# Designing a minibinder against thrombopoietin

The target is thrombopoietin from Percomorphaceae.

Target sequence: MATLQSSPLCGPPGLLLLLIGVITSHLPEVQAAPIDFWCNSPDRKMMANMIDGLKDGMAGCVGPDTLSSPVQLPNVGLSMAEWANKTIQQKHSEVIGALKMFQDGVQGARDQTTVQCQTQMLERLRQSIANYLVIINRLQIQNDTGTPSHSAVQGSSHTSLNKVLDQFRLLLKGKLEYFAIDLQESNFRICKVEHGTT

Starting minibinder: MKRFRFSARGKDDDGDEVDYEVNVVLDDGGEYIIIRAKVNGKPSLMIKPVEEFTPEEILEKAIIFFGLLPEVAARILAAIRRLYRLR

The two are predicted to dock like this:
Amino acid sequence: MATLQSSPLCGPPGLLLLLIGVITSHLPEVQAAPIDFWCNSPDRKMMANMIDGLKDGMAGCVGPDTLSSPVQLPNVGLSMAEWANKTIQQKHSEVIGALKMFQDGVQGARDQTTVQCQTQMLERLRQSIANYLVIINRLQIQNDTGTPSHSAVQGSSHTSLNKVLDQFRLLLKGKLEYFAIDLQESNFRICKVEHGTT
Amino acid sequence: MKRFRFSARGKDDDGDEVDYEVNVVLDDGGEYIIIRAKVNGKPSLMIKPVEEFTPEEILEKAIIFFGLLPEVAARILAAIRRLYRLR
């Protein structure tokens, strides 16, 4: 009856039966927890690989790849010199701003397309962006910035659905991935507890 | 963290076999439903906040996102409903 064997699968209460209100349970977190994303390169890779699948699916759709109205996307380019001069708070805000700009752009694209196959691929992309936003917004990075990170992230407008997917893939491999690396090296201790070899 | 895990197998519209490995999770704070699924070995995940979505709304999105056959969709819905009751 107790969920004691849930240490590989469940959070705090699953390790110990909640018997007697034992508050000492430090139950292992499963890899599915959103915060583990930043420390779990396979999860980042899995989510990025899904975009490759959407690109393949979009290429298989019968119909024009072109939108009636351009969608505005962020600048996904990454200059390591400029990146190195930003604080983790600035990087966090910049990635969130880029994800939000993609969210708006993809919604604009979805509102225009009447090809069912393309609509389905755009809905999958929209959900993928929503996943990233949930994951990054759970980070408790100090200094509620409230400052919109439009941060010079304005990029080009695009009329090609394939290019929208390409640009999102570049965001994942660039700014998002380097943010994850920097986060692991920061004082947040998000990832460092797993080296307790005893 | 509470979860329901299952495997399933079915046939798509072309008659080809589709294998599912599904894990439906309520996070420790009870704030999110997380669905991890492998469909023919290809993994993906979907995260939805509990306070903004009903189980049925989550399932509607999941059907499109994962490409769910009806039997698998029904099992996922049942799992989400059970997790909503446990939070």

Every structure here is a prediction, and each effect on binding is computed from those models rather than measured.

## The third and fourth strands

What does Arg36Lys do in the binder's third strand? It is predicted to diminish binding. Arg36 forms a salt bridge with target Asp43, hydrogen-bonds to the backbone of target Gln31 and rests against target Ala32. The lysine variant cannot be placed reliably. Lysine keeps the positive charge, so arginine's longer reach and broader hydrogen-bonding tip may matter.

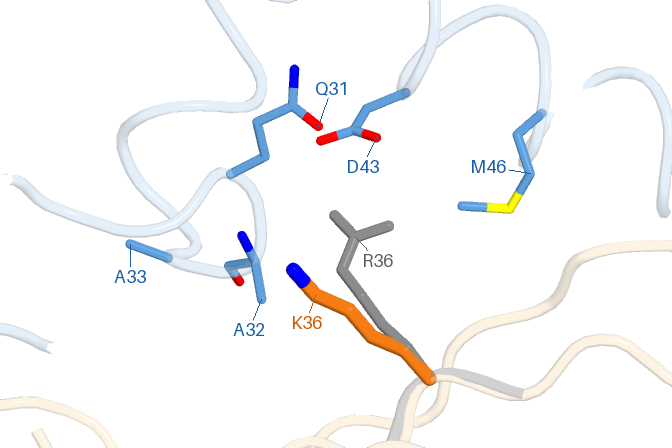
Arg36Lys overlaid on the earlier pose near target Gln31, Ala32 and Asp43, with the old side chain gray, the new one orange and target residues blue. Each close-up shows one of several predicted models, with close polar atoms joined by dashes; some don't hold up in repeat predictions, and the text doesn't count them.

How does Ile47Pro fare in the fourth strand? It comes out behind in the prediction. Binder Ile47 makes a backbone hydrogen bond to target Asn131 and lays its side chain against target Val134 and Ile135. The variant's pose is uncertain, but proline lacks a backbone NH and tends to distort strands, which could disturb this arrangement.

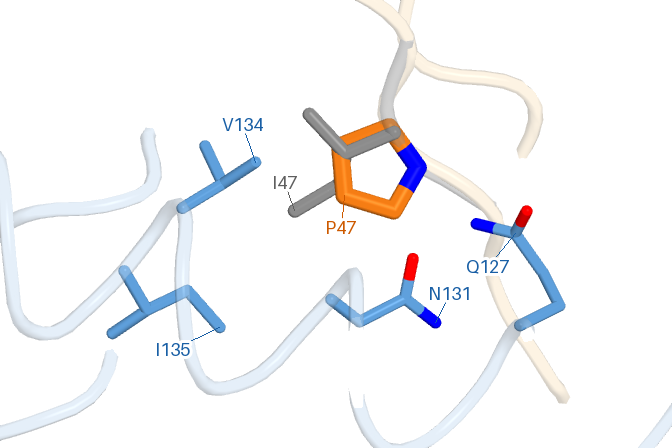
Ile47Pro overlaid on the earlier pose, beside target Asn131, Val134 and Ile135.

And Met46Arg, one position back along the binder? The calculation disfavors it. The binder's methionine only grazes target Gln127 and Asn131, and arginine yields no dependable model of the complex. Such light contacts do not explain the loss, though an added charge may be hard to accommodate here.

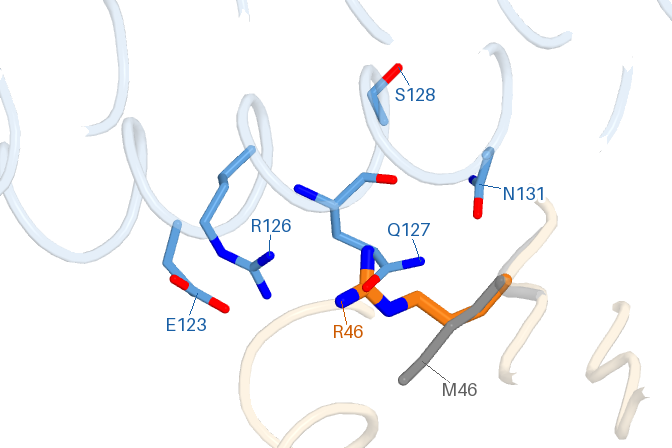
Met46Arg overlaid on the earlier pose, near target Arg126, Gln127 and Asn131.

What comes of Pro43Gly, in the same strand? Predicted affinity rises, and this design becomes the current lead. Binder Pro43 sits against target Met46, whereas glycine just brushes target Met46 and Met50. The binder repositions, and its Arg3 gains contact with target Glu29. Since the change removes a side chain, the benefit may come from a freer backbone that lets the strand settle differently.

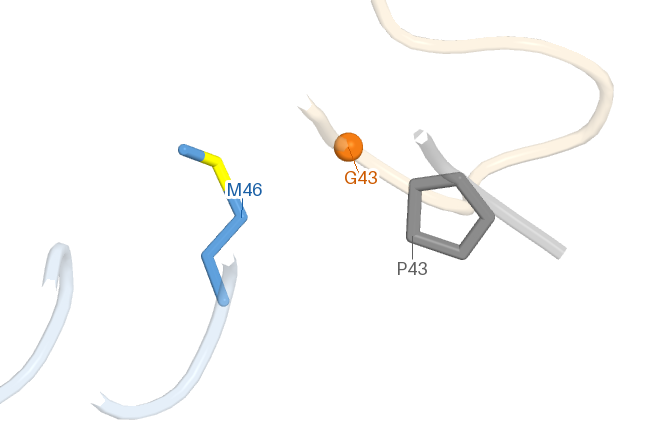
Pro43Gly beside target Met46.

With Gly43 in place, what is the effect of Ile47Glu? Predicted affinity falls steeply. In the current lead, Ile47 keeps its backbone bond to target Asn131 and lies against both that residue and target Ile135. The glutamate variant finds no convincing pose. Pressing a charged group against a largely nonpolar patch would cost it favorable contact with water, a likely reason for the drop.

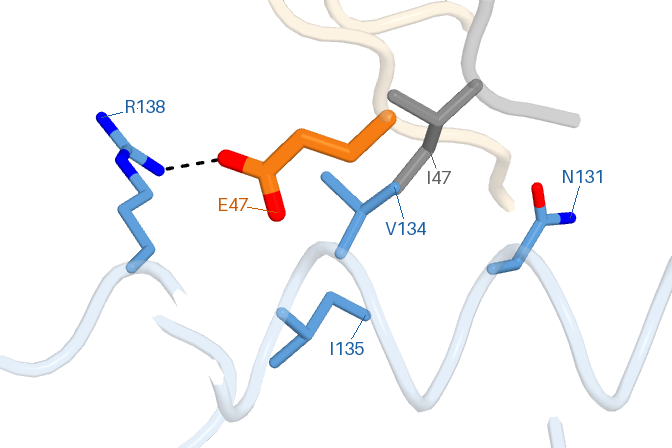
Ile47Glu with target Asn131, Val134, Ile135 and Arg138.

How about Ile47Met? It is inferior by the score. Methionine preserves the backbone bond to target Asn131 and contacts target Val134 and Ile135, but the pose moves and binder Lys61 loses its salt bridge with target Glu123. Taken with proline and glutamate, this suggests that the site prefers isoleucine's branched, strand-friendly shape as well as its hydrophobicity.

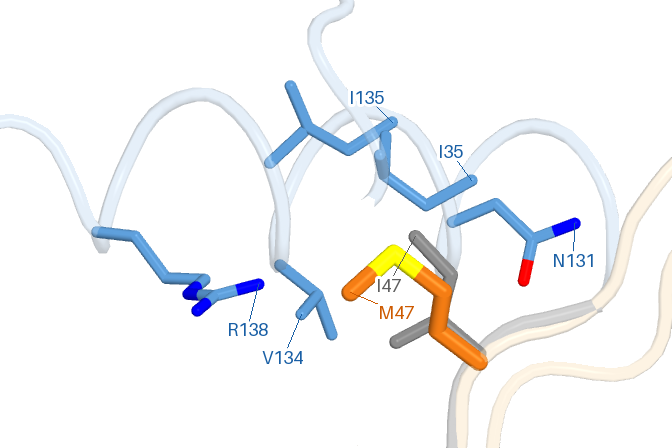
Ile47Met, with the old binder overlaid on the new pose, near target Asn131, Val134 and Ile135.

Back on the third strand, what does Tyr32Leu do? The prediction is essentially unchanged, so the current lead keeps tyrosine. Both side chains lie against target Val134 and Arg138. As the binder shifts, its Pro49 picks up target Val134 while its Ile47 lets go of target Ile135. The trade seems even, and an aromatic ring appears to be optional here.

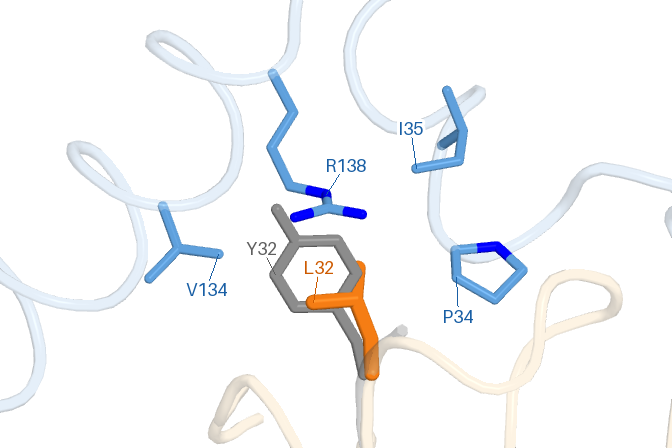
Tyr32Leu, with the old binder overlaid on the new pose, beside target Val134 and Arg138.

## The first helix and the following loop

How does Ile64Trp play out in the binder's first helix? This variant trails the current lead in the prediction. Isoleucine rests on target Glu123, while tryptophan reaches target Gln120 instead, in an altered pose. Both keep a backbone hydrogen bond to target Arg124. The large ring may simply fit this stretch of target helix less well.

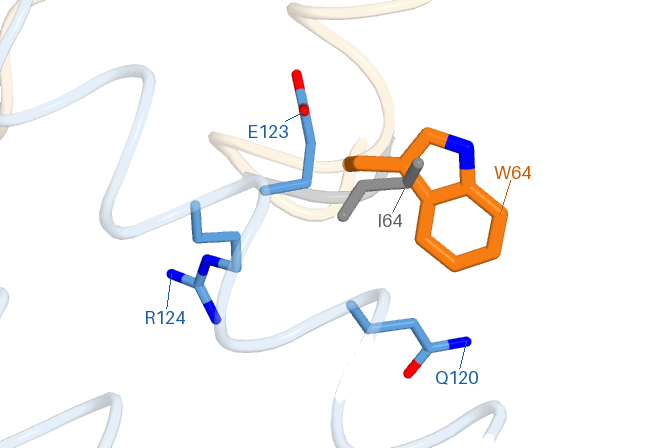
Ile64Trp facing target Gln120, Glu123 and Arg124.

What happens with Gly67Gln, in the loop just beyond? It is predicted to boost binding, and is carried forward alongside Gly43. Glycine hardly reaches target Arg124, but glutamine has a side chain to lay against it. The pose adjusts, and the backbone hydrogen bond to that arginine passes from binder Ile64 to binder Phe65. Fuller contact around target Arg124 plausibly accounts for the gain.

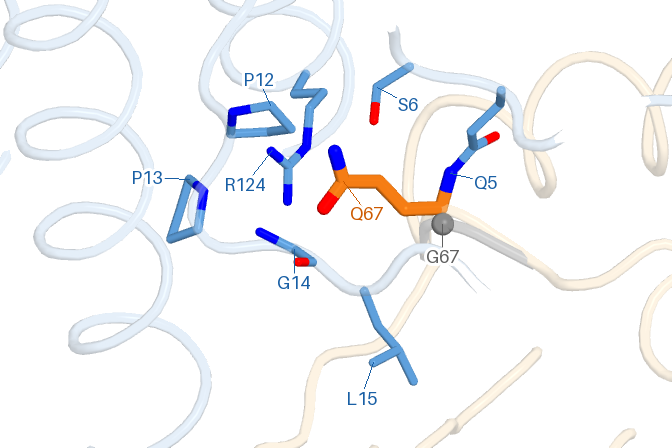
Gly67Gln, with the old binder overlaid on the new pose, near target Arg124, Pro13 and Leu15.

## The first strand

Does Lys11Phe make a difference? By the score it is a draw, and Lys11 stays. Neither side chain makes consistent contact with the target, although the modelled pose moves. Even a switch from charged to aromatic seems to count for little at a position away from the interface.

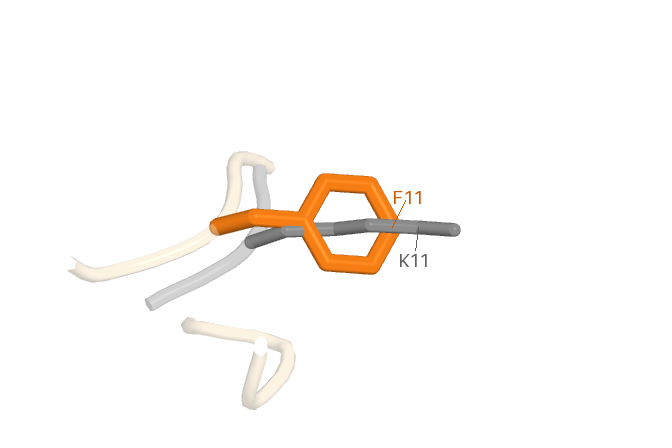
Lys11Phe, with the old binder overlaid on the new pose and no target residue close enough to draw.

What about Arg5Ser? Predicted affinity holds about level, so the change is not kept. Binder Arg5 leans on target Leu27, while the much shorter serine has no lasting partner in the shifted pose. Giving up that contact costs little, which suggests it carries little of the interface.

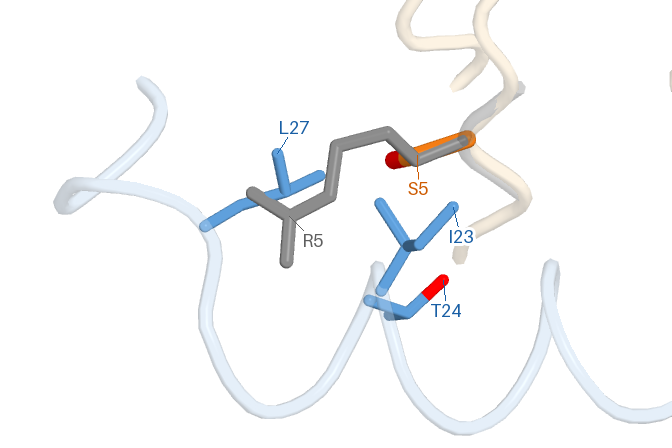
Arg5Ser, with the old binder overlaid on the new pose, near target Ile23, Thr24 and Leu27.

## Across the helix and sheet

Where does Ile63Trp, in the first helix, leave the design? It comes out far behind in the prediction. The binder moves, yet neither isoleucine nor tryptophan steadily touches the target, so contacts offer no explanation. One possibility is that the bulky ring disturbs the binder's own packing, and with it the placement of neighboring Ile64 and Phe65.

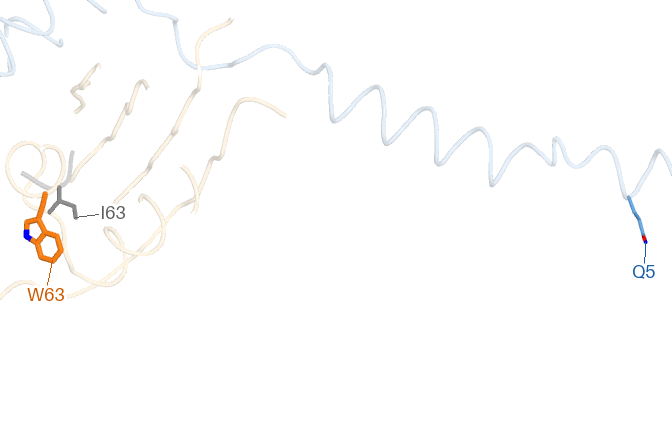
Ile63Trp with target Gln5.

What follows from reversing a charge with Lys61Asp? The calculation favors it, and Asp61 joins Gly43 and Gln67 in the current lead. Lysine forms a salt bridge with target Glu123 but sits near the like charge of target Arg126. Aspartate swaps those relationships as the pose shifts, pairing with Arg126 and lying near Glu123. Each arrangement mixes attraction with repulsion, so the advantage may lie in better geometry for the arginine pairing.

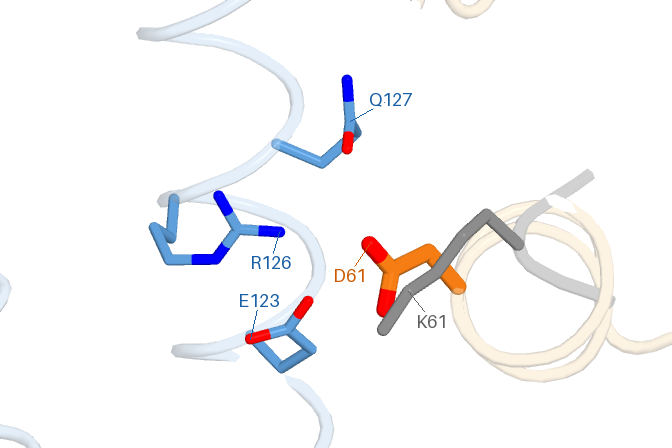
Lys61Asp beside target Glu123, Arg126 and Gln127.

In the third strand, how does Ile34Leu compare? Predicted affinity drops. Binder Ile34 touches target Ala32 and Pro34 in the starting design, but has no stable target contact in the current lead, and leucine has none either. The pose changes and binder Leu45 loses its packing against target Asn131. The effect looks indirect, perhaps because isoleucine supports the sheet better.

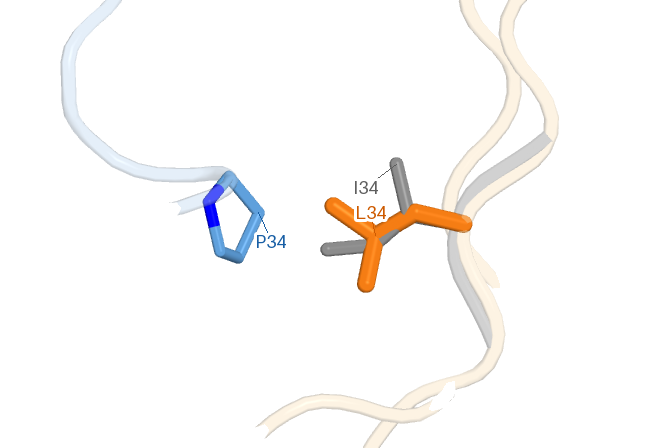
Ile34Leu, with the old binder overlaid on the new pose, near target Pro34.

What does the same swap do in the helix, as Ile64Leu? It is disfavored by the calculation. Leucine spreads across target Gln120, Glu123 and Arg124, where isoleucine rests on Glu123 alone. However, binder Leu45 parts from target Met46, and binder Asp61 loses its salt bridge with target Arg126. Broader local contact apparently fails to repay losses elsewhere.

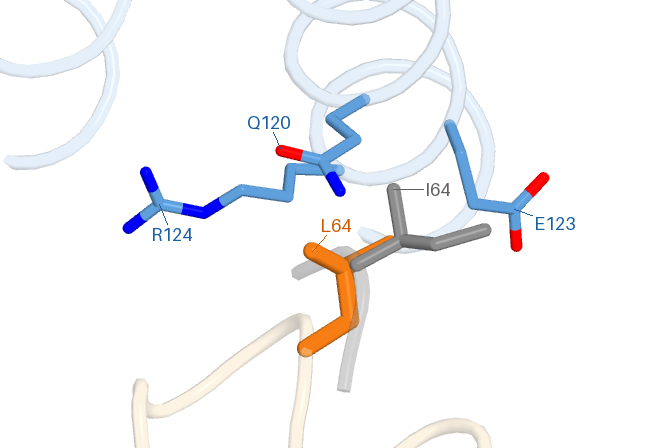
Ile64Leu facing target Gln120, Glu123 and Arg124.

And Ile64His? It is predicted to diminish binding sharply. Histidine contacts target Glu123 just as isoleucine does, though in a shifted pose, so the contacts alone do not account for so large a fall. With tryptophan and leucine also behind, the site seems to prefer isoleucine's particular shape, and a polar ring may suit it least.

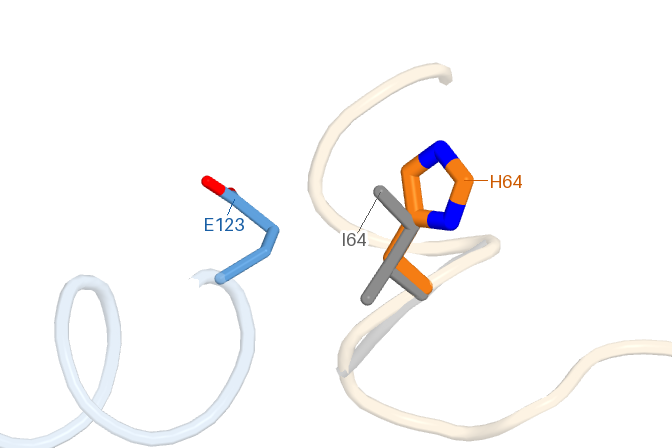
Ile64His, with the old binder overlaid on the new pose, beside target Glu123.

How does Arg36Lys fare now that the binder carries Gly43, Asp61 and Gln67? It is again inferior by the score. This time lysine can be seen to keep the salt bridge with target Asp43, and it adds contact with target Met46. But the binder moves, and its Leu45 loses packing against target Met46 and Asn131. Arginine's geometry, beyond its charge, may help hold the sheet in position.

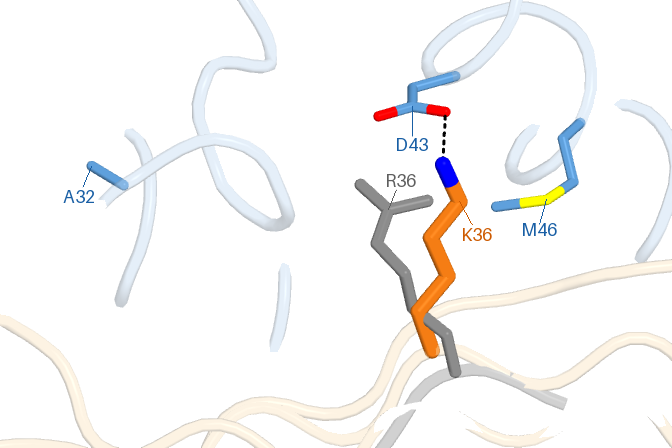
Arg36Lys with target Ala32, Asp43 and Met46.

## The whole interface

The best design combines Pro43Gly, Lys61Asp and Gly67Gln. It comes out far ahead of the starting binder in the prediction, and its interface is modelled with confidence.

Its sequence: MKRFRFSARGKDDDGDEVDYEVNVVLDDGGEYIIIRAKVNGKGSLMIKPVEEFTPEEILEDAIIFFQLLPEVAARILAAIRRLYRLR

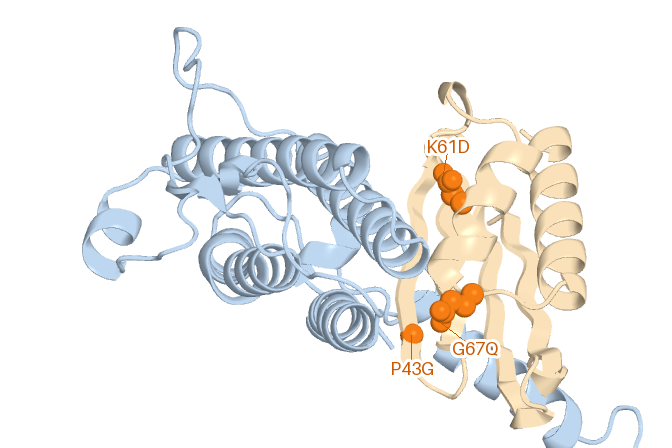
The final complex, with the target pale blue, the binder pale orange and the side chains that differ from the start as orange spheres.

The predictions favor a nonpolar fourth strand laid against the target's helices. Binder Leu45 covers target Met46, Met47 and Asn131, binder Ile47 covers target Val134 and Ile135, and both make backbone hydrogen bonds to Asn131. Target Gln127 packs against binder Met46 and hydrogen-bonds to binder Lys48. Glycine is preferred to proline at binder position 43, while tyrosine and leucine serve about equally at position 32.

From the binder's helix and loop, the models favor Ile64 against target Glu123 and Gln67 against target Arg124. Binder Phe65 spans target Met50, Arg124, Gln127 and Ser128, although neither it nor Leu45 is varied in these trials.

Salt bridges flank this packing. The calculation prefers arginine at binder position 36 for target Asp43, and aspartate at position 61 for target Arg126. Binder Asp27 and Glu31, also untested, pair with target Arg138.

The predictions argue against glutamate, proline or methionine at binder position 47, arginine at 46, tryptophan at 63, and histidine, tryptophan or leucine at 64. They also discourage treating similar residues as interchangeable: lysine for Arg36 and leucine for Ile34 or Ile64 each lower predicted affinity, with contacts lost elsewhere in the interface.